# A helical minibinder at an acidic site on an ADF-H domain

A loop glutamate, surrounded by side chains from both helices of the starting binder, marks this site on an ADF-H domain-containing protein from Saccharomycetales. The binder is a 69-residue minibinder. All structures and outcomes here are computed, so each gain or loss is a prediction from a modelled interface rather than a measurement.

Target sequence: MSLYTFADTTRQTINKFRFASARAKNPQALILKIAKTDQVISIDPFDDDTLIISSIDDLRETLPENAPRLVLLSYPHVLPDGRLTAPYVMLYFRPPTASQTLLMSYAGAVELIRNESNVSRVIEFEDEDDLDDIEALLF

Starting binder: MSLALRIRITKRKIQSLEESLKELYEEAAKYDDGDDSEAGKKRRAAFENARKLLETALKKKQRDLERLQ

Folding the sequences together gives this model.
Amino acid sequence: MSLYTFADTTRQTINKFRFASARAKNPQALILKIAKTDQVISIDPFDDDTLIISSIDDLRETLPENAPRLVLLSYPHVLPDGRLTAPYVMLYFRPPTASQTLLMSYAGAVELIRNESNVSRVIEFEDEDDLDDIEALLF
Amino acid sequence: MSLALRIRITKRKIQSLEESLKELYEEAAKYDDGDDSEAGKKRRAAFENARKLLETALKKKQRDLERLQ
């Protein structure tokens, strides 16, 4: 039995994101957070009216300074041979300023959320500035 | 992202960093600064490392907020 639960509509939102992001021509990101007190998984929205983050720069700015996050990312790009592809991955943001308790909580949820979201890979990073070279993380 | 949203996000980050520093000092106050055991040395080293990271991040975010306003 999992120690985690998904907040209302969160699984539906993850599923809708997978399909909608596959049709987008720009990066699409959905940030997931886990409540410290009860381990409830929910969406950390871009703003009051918008769940999905539509650029890497906005993702970098939206990530918290001293807490971890799990991010579902669709990253459309053109390969060197001209083919278009869109990797669909999970980024595990684990900043050094985050508490060990939160880091353990997020690490424990990685496989559950990987299975729920159907991402192809999980990529860890510690510094939001690594997103300035996102393709080095992905390729 | 709008300027208003960017300012609100930056203020929240500053507040979160200030709270983490407060918690760090409160935890450190529970222990004797003069404890020369290996455990005492490790606690002081861990405190200094965490403090430096949090203060550096806080100063950066405070400068970011100044530039936005």

That glutamate is the target's E65, in a stretch running from E61 to N66. The target's F46 and D47 meet the binder's N-terminal end, while its P96 and T97 meet helix 2. Every swap is in the binder, and each variant is built on, and compared with, the best design so far.

## The E61–N66 stretch and its flanks

In K13R+L17F+A57L, all the replaced residues lie against the target's E65. On helix 1, K13 also hydrogen-bonds to the backbone of the target's E61 and L63, and L17 touches its N66; A57 sits on helix 2. The result is a large predicted loss. No reliable pose emerges, perhaps because enlarging all these side chains crowds the loop.

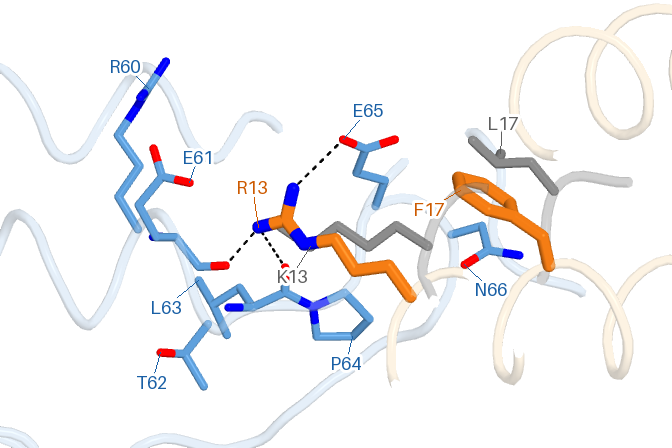
K13R and L17F beside target residues R60 to N66, with old side chains gray, new ones orange and the target's residues blue. The close-ups each come from a single predicted structure, whose polar contacts are dashed; some don't hold up in repeat predictions, and the text doesn't count them.

R6K+L53Y replaces R6 of helix 1, which packs and forms a salt bridge with the target's E61, and L53 of helix 2, which rests on its P96. The modelled interface deteriorates. K6 finds no stable partner, Y53 moves to T97, and the binder's M1 and L54 lose their packing on E61 and T97, respectively. New salt bridges, from binder R8 to target D47 and binder K13 to target E65, apparently do not compensate.

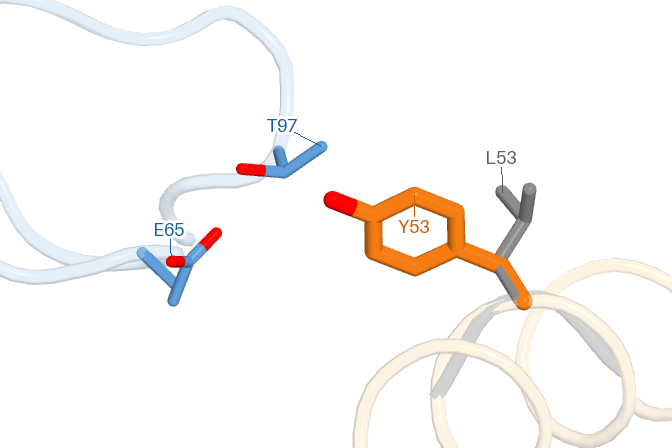
L53Y near the target's E65 and T97, with the old binder laid onto the new pose.

M1N+R6K pairs the same lysine with a swap of the N-terminal methionine, which lies on the target's F46, D58 and E61. A large loss is predicted, and the binder has no dependable placement. Asparagine offers less nonpolar surface than methionine and lysine has less reach than arginine, so both swaps may loosen this end.

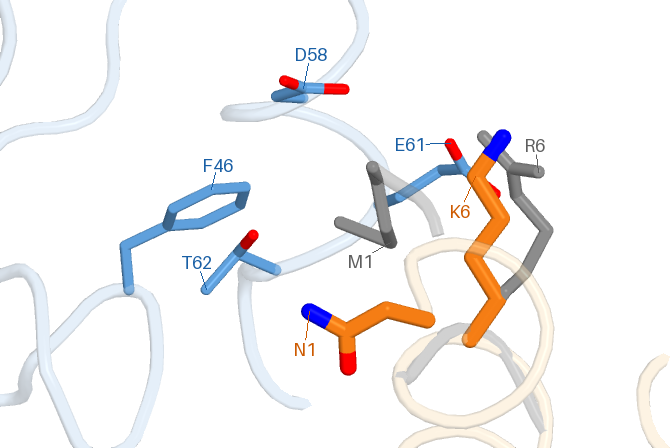
M1N and R6K near the target's F46, D58, E61 and T62, with the variant laid onto the earlier design's pose.

K13E+S16Q alters the backbone-binding lysine and S16, one helical turn away, which hydrogen-bonds to the target's N66. The modelled interface deteriorates sharply, leaving the pose uncertain. Glutamate cannot donate lysine's hydrogen bonds and brings negative charge to an acidic surface, although the longer side chain at 16 may contribute.

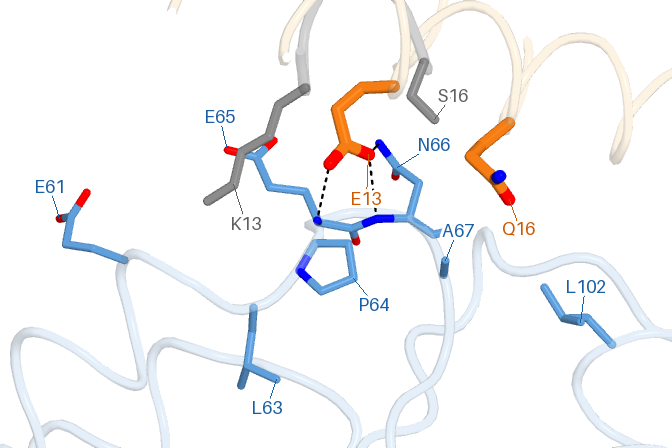
K13E and S16Q with the target's E61, L63 to A67, and L102.

K13R+L17V+K61M changes K13 and L17 at the loop, along with the binder's K61 on helix 2, which packs against the target's E65 and pairs with its charge. This brings a large predicted loss without a trustworthy pose. Arginine may not reproduce lysine's fit, and valine is shorter and less suited to a helix than leucine, but their effects cannot be separated.

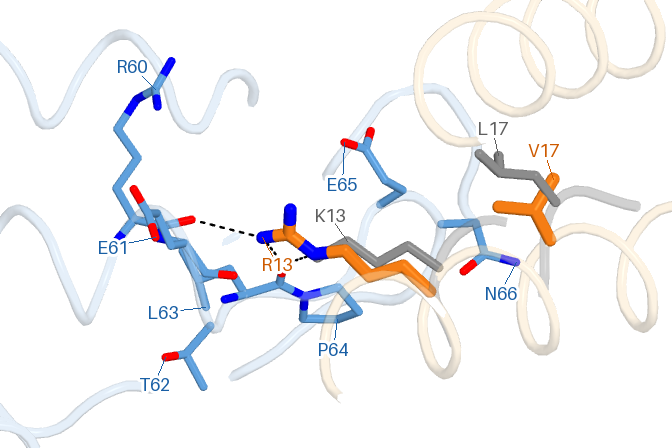
K13R and L17V beside target residues R60 to N66.

## The F46–D47 patch

L5Y+L54Q replaces L5 of helix 1, which packs on the target's F46 and D47, and L54 of helix 2, which packs on its T97. The predicted loss is large. Y5 retains D47 but not F46, Q54 still touches T97, and the binder's L17 leaves N66. Weaker nonpolar packing plausibly outweighs a new salt bridge from binder K60 to target E128.

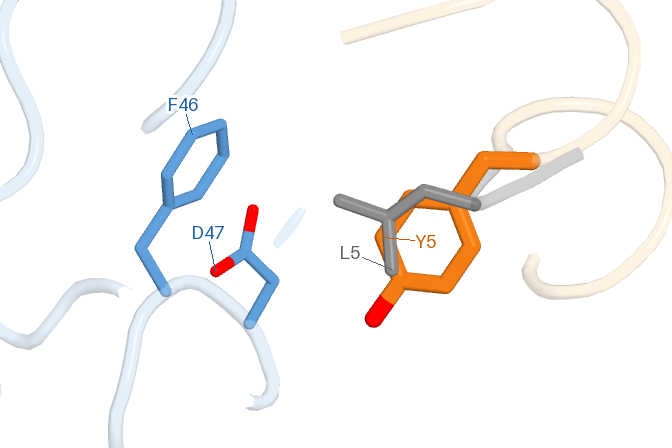
L5Y beside the target's F46 and D47.

L5F+K61M changes the same leucine on F46 and D47, plus the lysine paired with the target's E65. Here the modelled interface deteriorates. F5 keeps both of leucine's partners, and M61 packs on E65 without a salt bridge. Either the missing charge or the fit of the ring could be responsible.

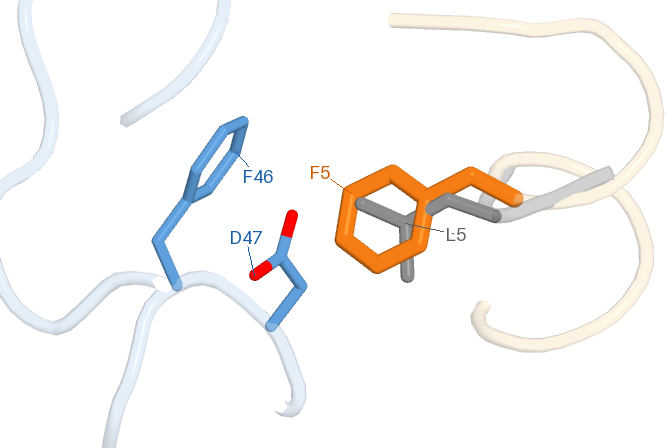
L5F beside the target's F46 and D47.

## Around E61, E65 and N66

I9L+S16N+L17Q runs along helix 1, where I9 only grazes the target's E61 and T62, S16 hydrogen-bonds to its N66, and L17 covers its E65 and N66. A large predicted loss follows, with no settled pose. The small serine and nonpolar leucine may suit this loop better than amide side chains do.

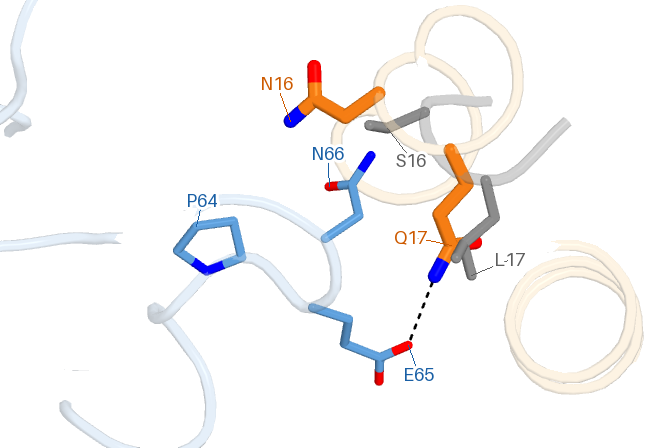
L17Q and S16N beside the target's P64, E65 and N66.

K52R+K61M combines two helix 2 swaps: K52 has no lasting target contact, while K61 packs and pairs with the target's E65. The modelled interface improves, and this becomes the best design so far. R52 stays unengaged and M61 keeps the packing, while salt bridges appear from binder K13 to E65 and from binder R8 to target D47. K13 may take over the charge pairing, but the same bridges accompany the R6K+L53Y loss, and neither swap can be credited alone.

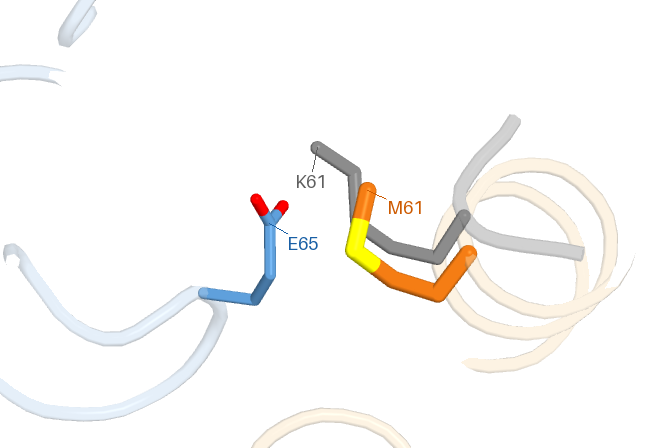
K61M beside the target's E65.

K13F+A57Y puts rings in place of K13, now holding both the target's backbone and its E65, and A57, which only brushes E65. The outcome is a large predicted loss. No convincing pose is found, consistent with lost hydrogen bonds and too much bulk near the loop.

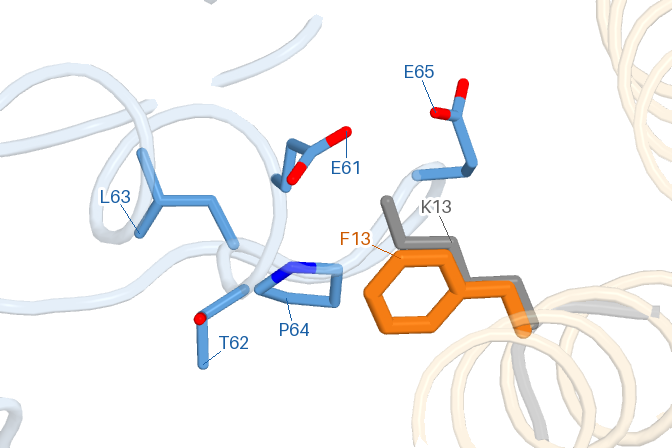
K13F near target residues E61 to E65, with the variant laid onto the earlier design's pose.

Y25A+D64K changes Y25 on helix 1 and D64 on helix 2, neither in regular contact with the target. There is a predicted gain, and both swaps are carried forward. K64 forms a salt bridge with the target's E61, and the binder's K60 with its E128, while the link from binder R8 to D47 lapses. Reversing a negative charge near acidic residues is a plausible cause, though A25, still out of contact, could act indirectly.

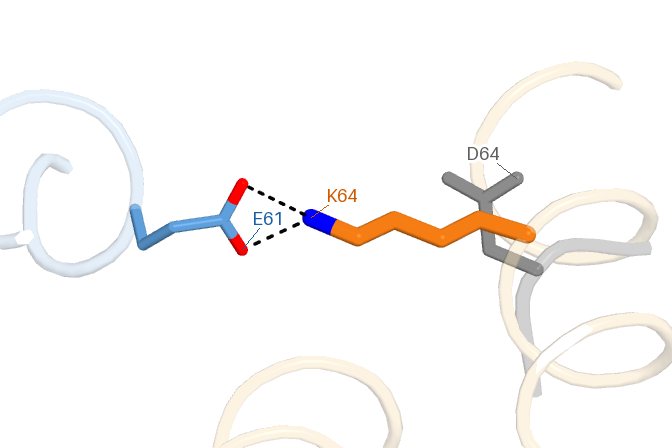
D64K beside the target's E61.

## Across the F46, N66 and T97 loops

L5P+R6S+L17Y removes L5 from the target's F46 and D47, R6 from its salt bridge with E61, and L17 from E65 and N66. The modelled interface deteriorates greatly, and the pose is unresolved. Proline can disturb a helix, serine has no charge, and tyrosine may be too bulky.

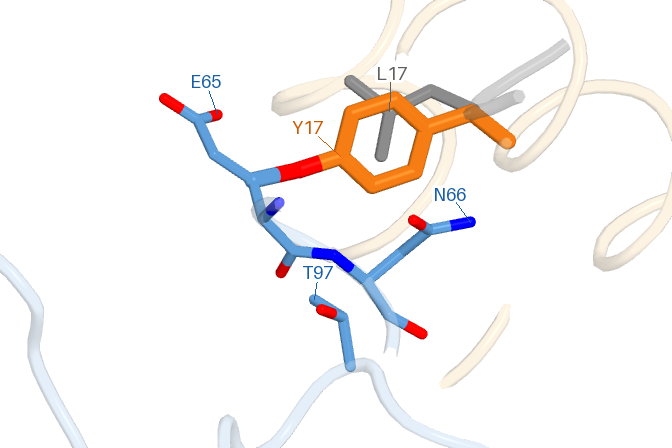
L17Y near the target's E65, N66 and T97.

L17F+L54G exchanges the leucines that rest on the target's E65–N66 pair and on its T97. Again the predicted loss is large, with no reliable placement. Glycine removes a packing side chain and tends to destabilize helices, while phenylalanine may fit the loop poorly.

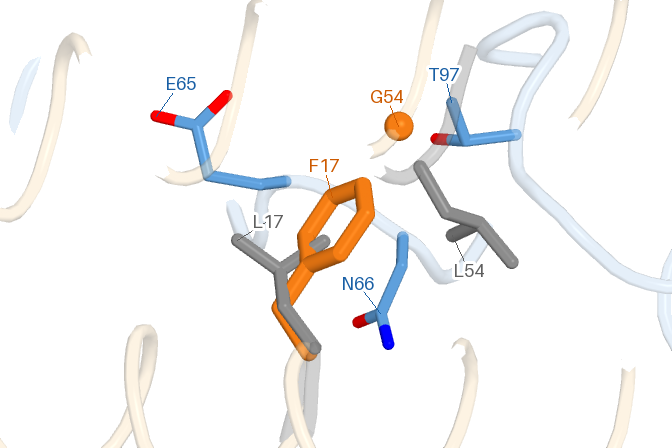
L17F and L54G near the target's E65, N66 and T97.

L5D+L54G replaces the leucine on the target's F46 and D47 and the one on its T97. A large predicted loss results. Neither new residue keeps a consistent target contact: aspartate is probably repelled by D47, and glycine has no side chain to offer T97.

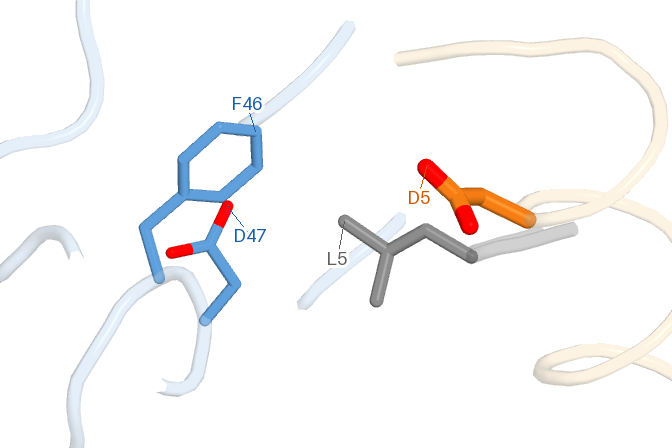
L5D beside the target's F46 and D47.

K13F+M61I replaces the lysine bound to the target's E61 and L63 backbone and E65 side chain, and the methionine lying on E65. The modelled interface deteriorates. F13 packs along the target's T62, L63, P64 and E65, and I61 still touches E65. Broader packing seems not to replace lysine's polar bonds, although isoleucine may share the cost.

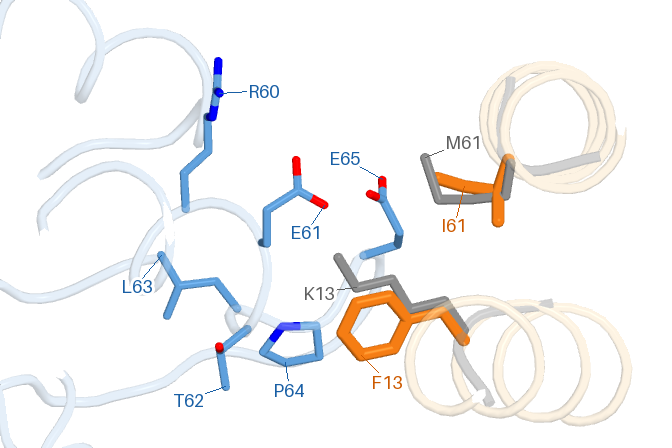
K13F and M61I beside target residues R60 to E65.

A4P+L5R+S20D changes helix 1 at A4, which has no persistent contact, L5, on the target's F46 and D47, and S20, hydrogen-bonded to its N66. This gives a predicted gain, and the swaps are kept. R5 packs on F46, hydrogen-bonds to its backbone and forms a salt bridge with D47; D20 retains the N66 bond, and P4 stays clear. Elsewhere, the binder's M1 gains a backbone hydrogen bond to target D58 and its K60 pairs with target D127, though its K64 nears the like-charged target R60. Arginine's long stem and positive tip appear to suit the aromatic and acidic pair, but its contribution is not isolated.

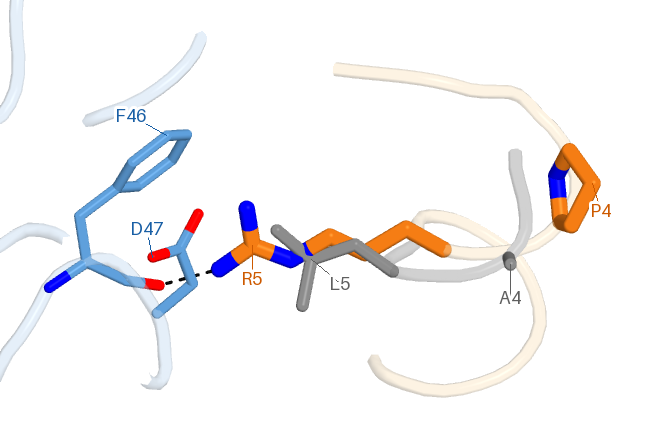
L5R and A4P beside the target's F46 and D47.

## The whole interface

The best design overall carries A4P+L5R+S20D+Y25A+K52R+K61M+D64K. It has a confidently modelled interface and a large predicted gain over the start.

Final binder: MSLPRRIRITKRKIQSLEEDLKELAEEAAKYDDGDDSEAGKKRRAAFENARRLLETALKKMQRKLERLQ

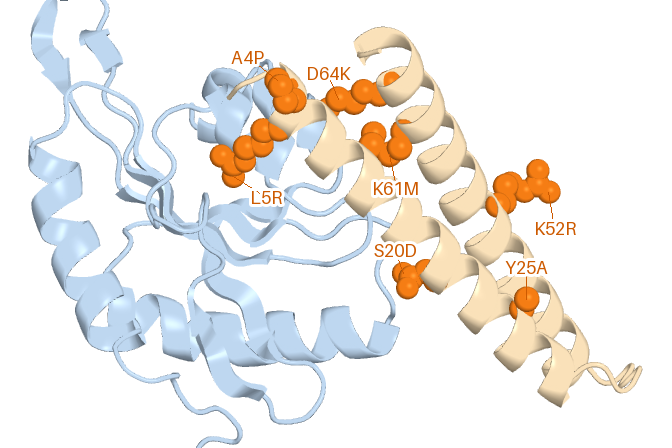
The final complex, with the target pale blue, the binder pale orange and side chains that differ from the start as orange spheres.

The predictions favor a binder that meets this acidic site with well-placed positive charges: R5 at the target's F46 and D47, R6 at D57 and E61, K60 at D127–D129, and K64 at E61. The binder's R6 and K64 also lie near the target's R60, a possible cost. Lysine is preferred at binder position 13, where it hydrogen-bonds to the target's backbone.

Packing comes from the binder's methionines and leucines: M1 near the target's F46, L17 and M61 on E65, L53 on P96, and L54 on T97. Short polar side chains, binder S16 and D20, serve the target's N66.

Since swaps always come in combination, the cautions are tentative. The predictions disfavor acidic residues at binder positions 5 and 13, aromatic rings at 5, 13 and 17, added bulk at 57, glycine at 54, and replacement of R6, K13 or L17, even by a chemically similar residue.